Client: My target is the large ribosomal subunit protein eL30 from Euryarchaeota: MVDVASLIRKAVETGEVILGSERTIKGLKNGKIKMVIVSNNCPNEVKEDIRHYCSISGAKFREFNGDNHRLGAACGKPFAVSVLGIVNPGESKILEEEVEMG

My starting design is an antibody Fv: VH: QVQLVESGGGVVQPGRSLRLSCAASGFTFSDYAMHWVRQTTGKGLEWVAIIHKDEDLKYYADSVKGRLTISRDNSKNTLYLQMNSLRVEDTALYYCARESYDPTDDYRGFDIWGQGTMVTVSS VL: DIQMTQSPSTLSASVGDRVTITCRASQSVYNNLAWYQQKPGKAPNLLIYKASTLQSGVPSRFSGSGSGTEFTLTISSLQPDDFATYYCQQLEGISTFGQGTRVEIK

The two are predicted to dock like this:
């Protein structure tokens, strides 16, 4: 079983990760994002926008098994994160997960 | 209508304890992350702690770790701050605050505040 | 920790004046910045979040701008109800506030 939270933390600590839906969408439009992760309580409208931009840019899409506060905690933040974009995974193997196919 | 009311403040000697309460009304308390923020004329506003909807997910400012404990009782719509080993620098007006929620806007700040309860730590 | 520095500390203005308050972060906070208004004896009120988005119910004479390390709160035409202290807050890391800007009647 893969601990996605620890892979996210490693990406935040050693790589380049964008937090927030607006910043992530902007990064998707610029072709900088390799993977987007959304919280399980992210609204469907926002998820569908993200899926759309991921399909255009070729970025991977993944849903985190936890709400926006749990995703924020995975990032090491005391506040909620509904959407994040991985620009550079650094030392994290988050992009190497076999279940994430682009 | 939407309201937060703090209580439990007072004057105490260093090393003593106090428990602050924050009574919530007018909203579904269990849907919101809650914060404590304190204020002094010297330091201004200082964030103290957060407790998420999940009662065991908590974070603290470094200045209070190990001495202050945030907790909540969702059945009573009440937020708590247990304050142990109090120091003179803990003297402040203590607010509870509700984290603004909109899943499209993660970083929204605190949209509802109480009026504060005063804690004075002096010899 | 990310330090937030506000300027000016005190500002005297007349009703109808355009008022500008700045907030500078010691490192980038992107757009993760909120502005609060506080009147004596009252709790802070949220005015602006994400640097430029007005909180519901806040008059349109308030506006926020900036990103990264430098942010501005503007009151386009000061009203009697706007004499108060204003604080910025960053939410990029462990939250910190500016020291406040007190807006006084001239």
């Amino acid at each position: 079983m893969v601990d996605v939270a620890s892979l996210i933390r490693k990406a935040v600590e050693t790589g380049e990760v964008i937090l927030g839906s607006e910043r992530t969408i902007k990064g998707l439009k610029n072709g900088k994002i390799k993977m987007v992760i959304v919280s399980n309580n992210c609204p469907n409208e926002v998820k569908e926008d993200i899926r759309h931009y991921c399909s255009i840019s070729g970025a991977k899409f993944r849903e985190f098994n936890g709400d926006n506060h749990r995703l924020g905690a995975a990032c090491g933040k005391p506040f909620a994160v509904s959407v994040l974009g991985i620009v550079n995974p650094g030392e994290s193997k988050i992009l190497e997960e076999e279940v994430e196919m682009g | 209508q939407v309201q937060l009311v703090e209580s439990g403040g007072g004057v105490v000697q260093p090393g003593r304890s106090l428990r602050l309460s924050c009574a919530a009304s007018g909203f579904t308390f269990s849907d919101y992350a809650m914060h404590w923020v304190r204020q002094t004329t010297g330091k201004g506003l200082e964030w103290v702690a957060i407790i998420h909807k999940d009662e065991d997910l908590k974070y603290y400012a470094d200045s209070v770790k190990g001495r202050l404990t945030i907790s909540r009782d969702n059945s009573k719509n009440t937020l708590y701050l247990q304050m142990n080993s109090l120091r003179v620098e803990d003297t402040a007006l203590y607010y509870c605050a509700r984290e603004s929620y909109d899943p499209t806007d993660d970083y929204r700040g605190f949209d509802i505040w109480g009026q504060g309860t005063m804690v004075t730590v002096s010899s | 920790d990310i330090q937030m520095t506000q300027s000016p500390s005190t500002l005297s203005a007349s009703v109808g004046d355009r008022v500008t308050i700045t907030c500078r972060a010691s490192q980038s906070v992107y757009n993760n910045l909120a502005w609060y208004q506080q009147k004596p004896g009252k709790a802070p009120n949220l005015l602006i979040y994400k640097a430029s988005t007005l909180q519901s119910g806040v008059p349109s004479r308030f506006s926020g701008s900036g990103s990264g390390t430098e942010f501005t709160l503007t009151i386009s035409s000061l009203q009697p109800d706007d004499f108060a202290t204003y604080y910025c807050q960053q939410l990029e890391g462990i939250s910190t506030f500016g020291q406040g800007t007190r807006v006084e009647i001239k």

Where does it sit?

Consultant: VH CDR2 meets target Asp67, His69, Arg70, Ala73 and Pro78. VH CDR3 reaches target Ser21, Pro43, Val46 and the stretch from Phe79 to Ser82, while VL meets target Glu22 and Arg23. Numbering runs sequentially along each chain. All structures and effects here come from computational predictions assessed at the interface, not from measurements.

Client: The first trial puts arginine in place of VH Pro103. What happens?

Consultant: Predicted binding is about the same, so the start remains the working design. Proline rests against target Pro43, and its backbone hydrogen-bonds to target Ser82. Arginine only grazes these and target Asn41, which suggests that proline's contacts are dispensable.

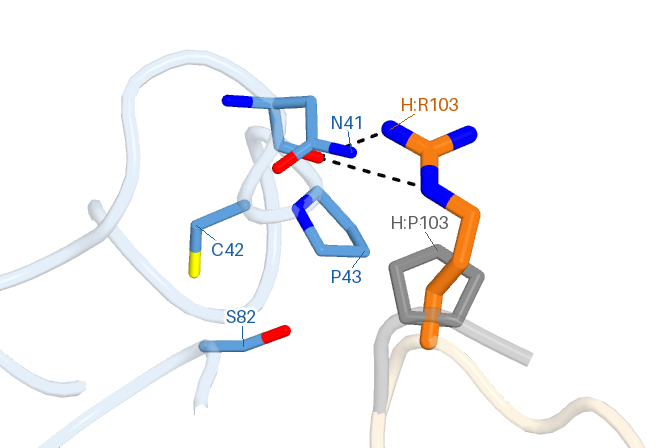
Arginine (orange) in place of VH Pro103 (gray), with target Asn41, Pro43 and Ser82 (blue). These views use one predicted model apiece and draw its polar contacts as dashes; a bond that most other predictions lack is treated as absent in the text.

Client: What about serine in place of VH Asp54, phenylalanine in place of VH Tyr59, arginine in place of VH Pro103 and threonine in place of VL Ser95?

Consultant: Predicted binding is stronger, and this becomes the working design. VH Ser54 trades a salt bridge with target Arg70 for a hydrogen bond. VH Phe59 keeps target Ala73 and Pro78 and adds Lys77. VH Arg103 now pairs with target Glu45, and the unchanged VH Asp105 gains a hydrogen bond to target Ser82. VL position 95 has no lasting contact either way. No single mutation can take the credit.

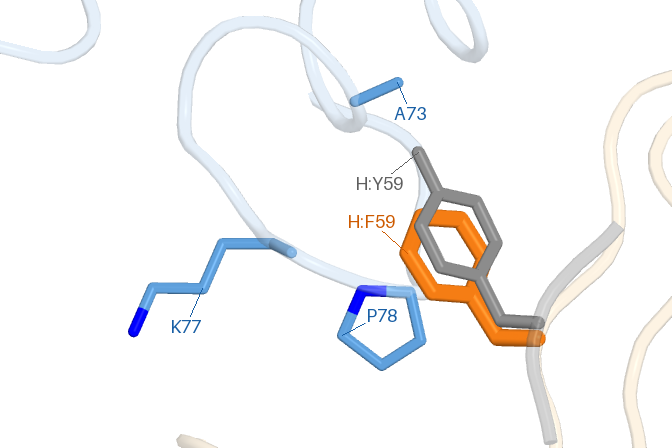
Phenylalanine in place of VH Tyr59, with target Ala73, Lys77 and Pro78.

Client: And histidine in place of VH Leu57, isoleucine in place of VH Tyr101 and alanine in place of VH Asp105?

Consultant: Computed binding goes down sharply, and the variant cannot be placed reliably. In the working design, leucine lies against target His69 and Arg70, tyrosine meets target Ala80, and aspartate hydrogen-bonds to target Asn68 and Ser82. Alanine's side chain cannot make such bonds, which may contribute.

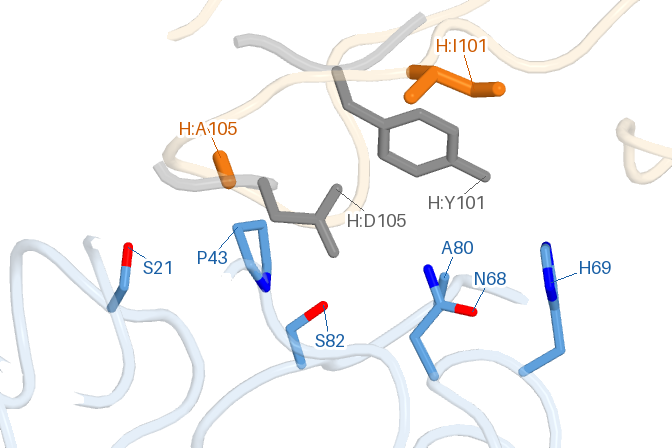
Alanine in place of VH Asp105 and isoleucine in place of VH Tyr101, with target Asn68, Ala80 and Ser82.

Client: How does methionine in place of VL Tyr30 fare?

Consultant: It is expected to hurt badly, with no dependable binding arrangement. Tyrosine lies against target Arg23, and a flat aromatic ring probably supports that arginine better than a flexible chain does.

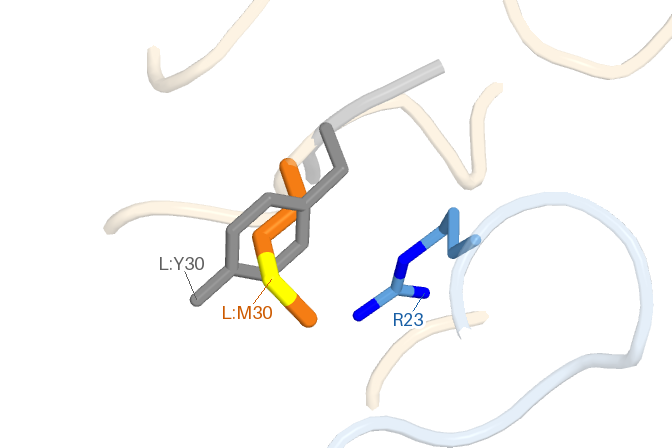
Methionine in place of VL Tyr30, with target Arg23.

Client: What comes of isoleucine in place of VH Tyr101, tyrosine in place of VL Leu91 and threonine in place of VL Ile94?

Consultant: Predicted affinity increases, and all three join the working design. VL Thr94 settles against target Pro78, which isoleucine only brushes. VH position 101 gives up target Ala80, and VL position 91 loses a faint touch on target Phe79. VH Arg108 now covers both, perhaps because the smaller isoleucine leaves room. VH His52 swaps its hydrogen bond from the target Pro78 backbone to target Asp67, while VH Ile50 and Lys53 lose some packing. The gain belongs to the set.

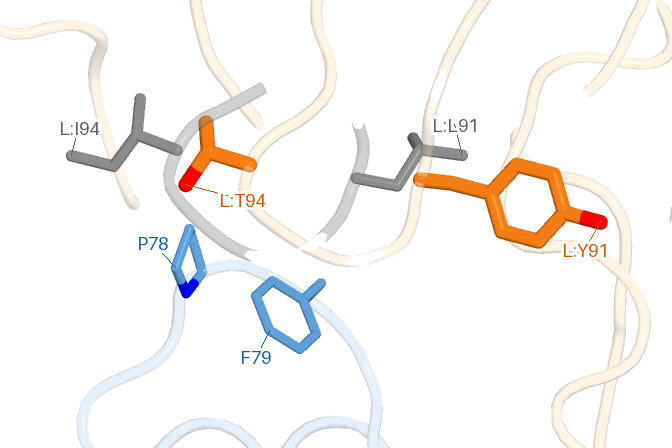
Threonine in place of VL Ile94 and tyrosine in place of VL Leu91, with target Pro78 and Phe79.

Client: Next is arginine in place of VH Asp56, isoleucine in place of VH Thr104 and asparagine in place of VH Asp105.

Consultant: That comes out far behind in the prediction, with its placement uncertain. Beforehand, VH Asp56 forms a salt bridge with target Arg70, and the VH Thr104 backbone hydrogen-bonds to target Ser21. VH Asp105 bonds to the backbone of target Ser21, Ser82 and Val83. Setting an arginine against target Arg70 plausibly causes repulsion, though that change is not isolated.

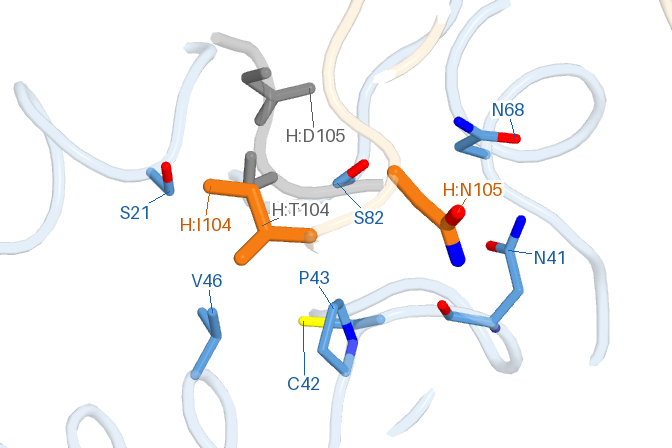
Asparagine in place of VH Asp105 and isoleucine in place of VH Thr104, laid onto the earlier pose, with target Ser21, Pro43 and Ser82.

Client: What does arginine in place of VL Tyr30 do?

Consultant: Predicted binding is weaker, so tyrosine stays. Arginine gains a salt bridge with target Glu22 and still touches target Arg23, but loses tyrosine's hydrogen bond to it. Hydrogen bonds from VH Thr104 to target Ser21 and from VH Asp105 to target Ser82 also go. A new charge pair apparently need not repay what it displaces.

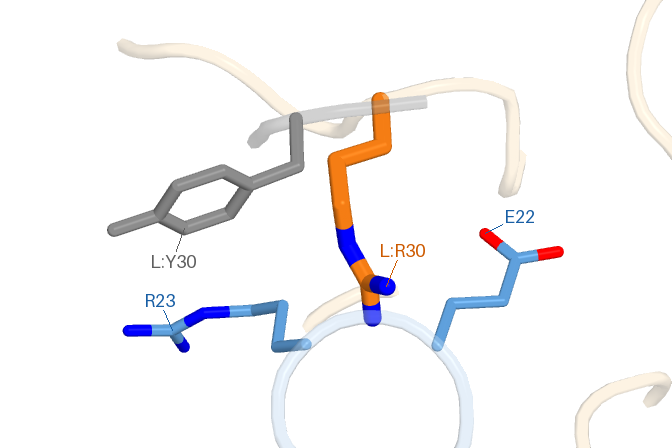
Arginine in place of VL Tyr30, with target Glu22 and Arg23.

Client: And tyrosine in place of VH Leu57, isoleucine in place of VH Asp105 and lysine in place of VH Arg108?

Consultant: Predicted affinity decreases greatly, and no trustworthy complex emerges. Leucine fits against target His69, Arg70 and Ala73, aspartate bonds to the target backbone, and arginine covers target Phe79 and Ala80. Tyrosine may crowd the helix, isoleucine may fit poorly, or lysine may miss arginine's broad, flat tip.

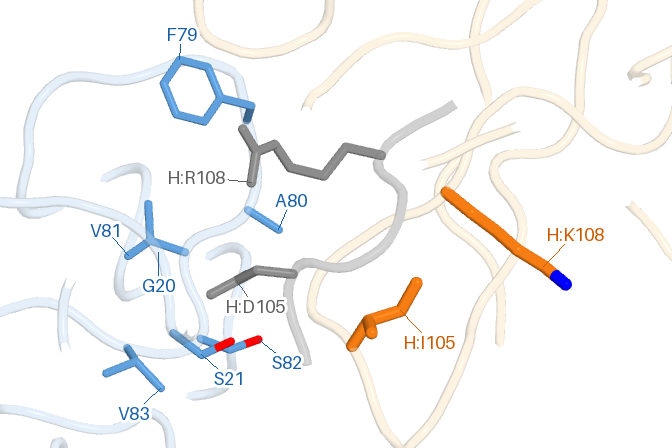
Isoleucine in place of VH Asp105 and lysine in place of VH Arg108, laid onto the earlier pose, with target Ser21, Phe79, Ala80 and Ser82.

Client: What about proline in place of VH Asp105?

Consultant: Computed binding goes up, and proline enters the working design. Aspartate's hydrogen-bond network gives way to contact with target Val46 and a bond from proline's backbone to target Ser82. VH His52 gains packing against target Asp67, while VH Thr104 loses its bond to target Ser21. Proline may stiffen the loop and spare it the cost of burying a charge.

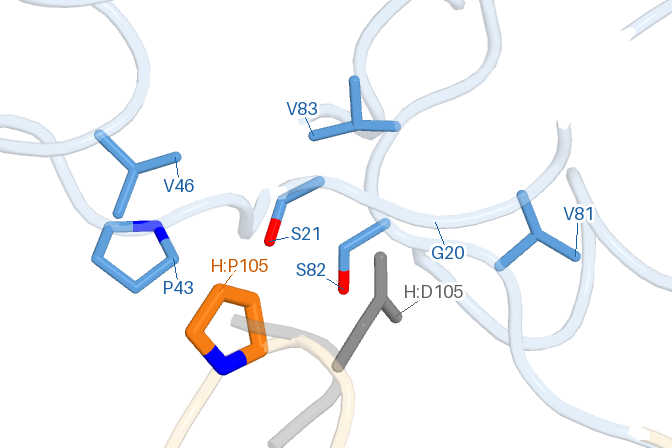
Proline in place of VH Asp105, with target Ser21, Val46 and Ser82.

Client: The next trial has valine in place of VH Asp56, leucine in place of both VH Glu99 and VH Pro105, and methionine in place of VL Glu92.

Consultant: Predicted binding is much weaker, with the docking unresolved. These mutations remove the acids pairing VH Asp56 with target Arg70, VH Glu99 with target His69 and VL Glu92 with target Arg23, along with the proline beside target Val46. Nonpolar side chains cannot replace those polar bonds, a likely part of the loss.

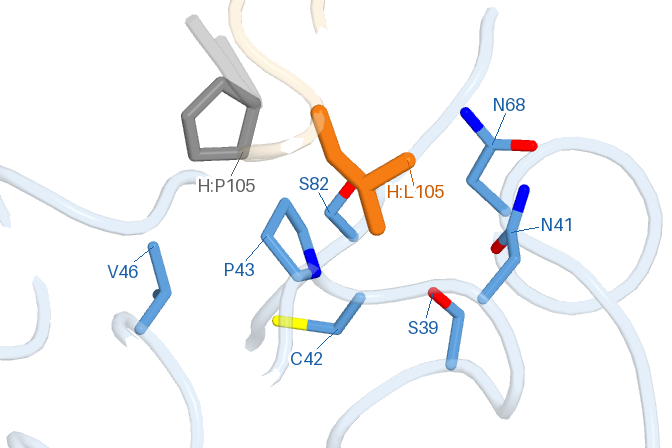
Leucine in place of VH Pro105, laid onto the earlier pose, with target Pro43, Val46 and Ser82.

Client: How about isoleucine in place of VH His52, glycine in place of VH Ser54, asparagine in place of VH Asp106 and tyrosine in place of VH Arg108?

Consultant: Together they are expected to hurt greatly, and the new contacts are too uncertain to read. In the working design, histidine hydrogen-bonds to target Asp67, serine to target Arg70, aspartate to the backbone of target Ser21 and Glu22, and arginine to that of target Ala80. Disturbing any of these could matter.

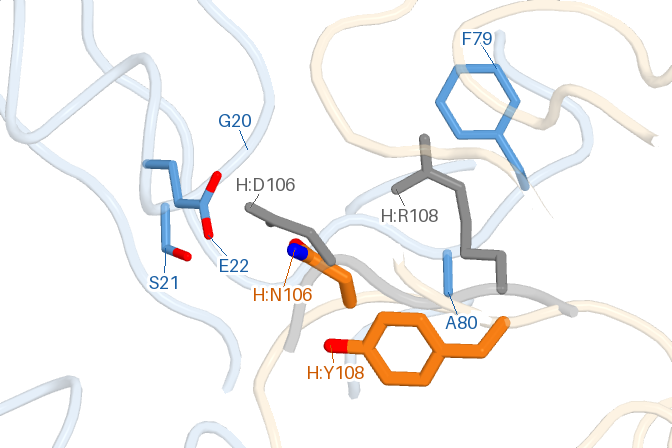
Asparagine in place of VH Asp106 and tyrosine in place of VH Arg108, with target Ser21, Glu22, Phe79 and Ala80.

Client: And phenylalanine in place of VH His52, tyrosine in place of both VH Leu57 and VH Phe59, and leucine in place of VH Arg108?

Consultant: Computed binding goes far down, without a credible placement. The original CDR2 residues line the target surface from Asp67 to Pro78, where extra bulk may not fit. The new side chains also cannot make the hydrogen bonds to target Asp67 and Ala80.

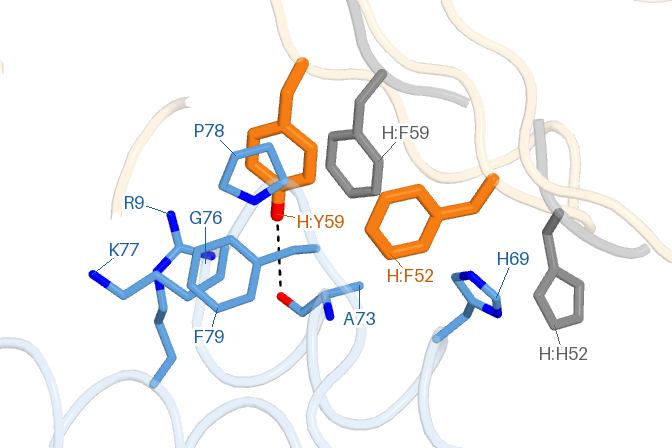
Phenylalanine in place of VH His52 and tyrosine in place of VH Phe59, with target His69, Ala73 and Pro78.

Client: What follows from aspartate in place of VH Ser54, tyrosine in place of VH Phe59, isoleucine in place of VH Arg108 and glutamate in place of VL Thr94?

Consultant: The variant comes out far behind in the prediction. VH Asp54 regains its salt bridge with target Arg70, and VH Tyr59 bonds to the target Lys77 backbone but leaves Ala73. VH Ile108 still touches target Ala80, yet loses the hydrogen bond there and the contact with Phe79. VL Glu94 only skims target Pro78 and Phe79. VH Pro105 gains target Ser21, but VH Asp106 loses some hold on target Ser21 and Glu22. The losses seem to outweigh the new bonds.

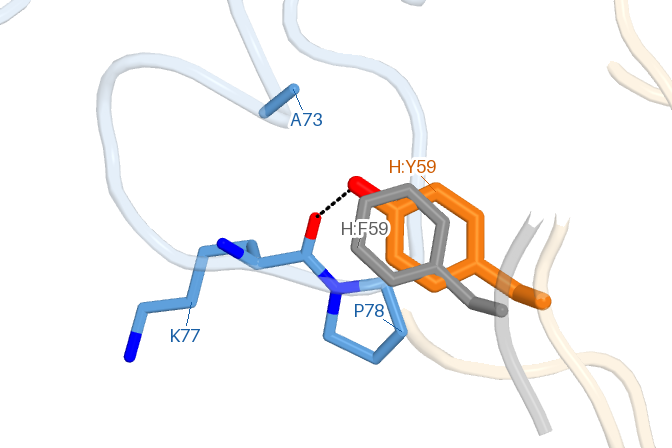
Tyrosine in place of VH Phe59, with target Ala73, Lys77 and Pro78.

Client: What about isoleucine in place of VH Lys53, asparagine in place of VH Asp106 and tyrosine in place of VH Arg108?

Consultant: Predicted affinity decreases steeply, leaving the complex ill defined. Lysine hardly reaches target Asp67, so suspicion falls on the other two mutations, though neither is tested alone. Aspartate's charge probably suits the exposed backbone at target Ser21 and Glu22, where a helix begins, and tyrosine may not reproduce arginine's bond to target Ala80.

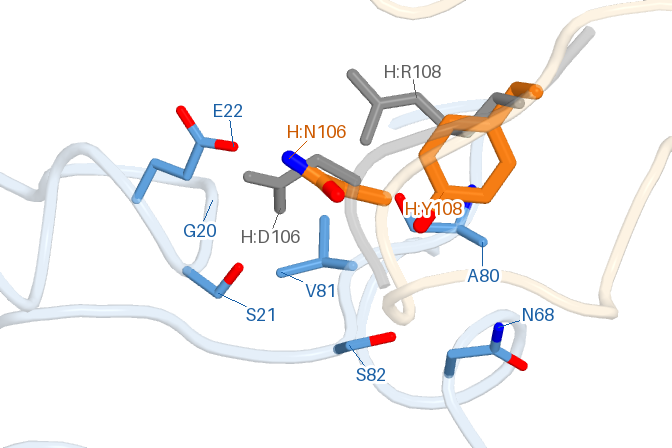
Asparagine in place of VH Asp106 and tyrosine in place of VH Arg108, laid onto the earlier pose, with target Ser21, Glu22 and Ala80.

Client: And phenylalanine in place of VH His52 by itself?

Consultant: Predicted binding is far weaker. Phenylalanine still meets target His69 but loses target Asp67, hydrogen bond included, and VH Leu57 slips off target His69. The position appears to need histidine's polar nitrogens as well as its ring.

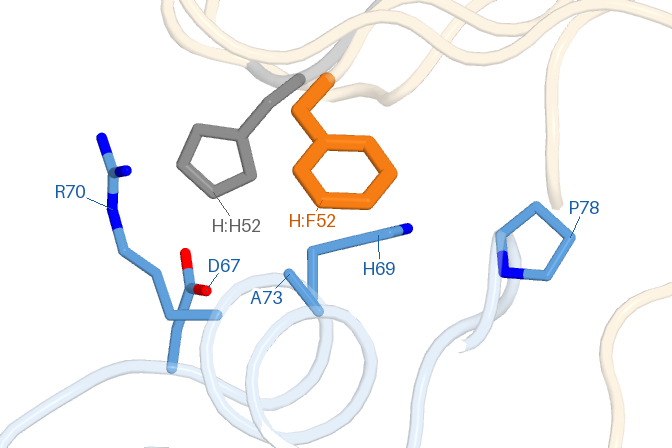
Phenylalanine in place of VH His52, with target Asp67 and His69.

Client: What does leucine in place of VH Ala33 do?

Consultant: Computed binding goes down a long way. Both residues touch target His69, so the contacts do not explain it. Space may simply be tight.

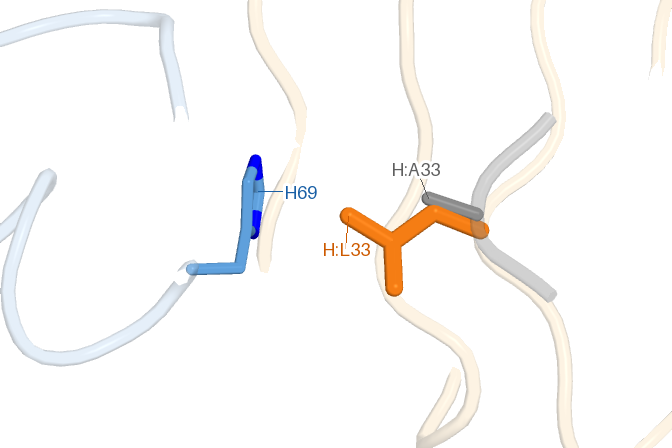
Leucine in place of VH Ala33, with target His69.

Client: Which design is best overall?

Consultant: The working design with VH Ser54, Phe59, Ile101, Arg103 and Pro105, plus VL Tyr91, Thr94 and Thr95. Its predicted binding is far stronger than the start's, and its interface is modelled with confidence. The sequence is: VH: QVQLVESGGGVVQPGRSLRLSCAASGFTFSDYAMHWVRQTTGKGLEWVAIIHKSEDLKFYADSVKGRLTISRDNSKNTLYLQMNSLRVEDTALYYCARESIDRTPDYRGFDIWGQGTMVTVSS VL: DIQMTQSPSTLSASVGDRVTITCRASQSVYNNLAWYQQKPGKAPNLLIYKASTLQSGVPSRFSGSGSGTEFTLTISSLQPDDFATYYCQQYEGTTTFGQGTRVEIK

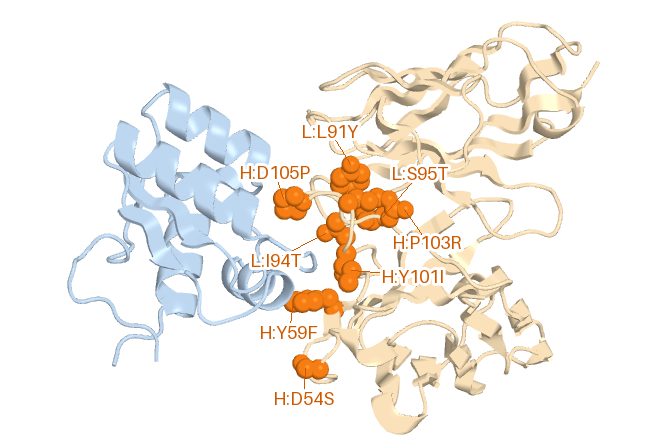
The whole final complex, with the target pale blue, the binder pale orange and side chains that differ from the start as orange spheres.

Client: So what does this target want from a binder?

Consultant: Around target Asp67 and His69, the predictions favor a small VH Ala33 and a hydrogen-bonding VH His52. They favor compact, rigid VH Pro105 near target Val46 and Ser82, and the ring and hydroxyl of VL Tyr30 at target Arg23. Single mutations support each of these.

The rest is inferred from grouped mutations. Acids at VH 56, VH 99 and VL 92 face target Arg70, His69 and Arg23, while VH Asp106 and Arg108 hold exposed target backbone. Uncharged VH Leu57, VH Phe59 and VL Thr94 cover the patch around target Ala73 and Pro78.

The predictions argue against bulk or a purely nonpolar ring beside target His69, against stripping those acids, and against giving up close fit or existing hydrogen bonds for an extra salt bridge.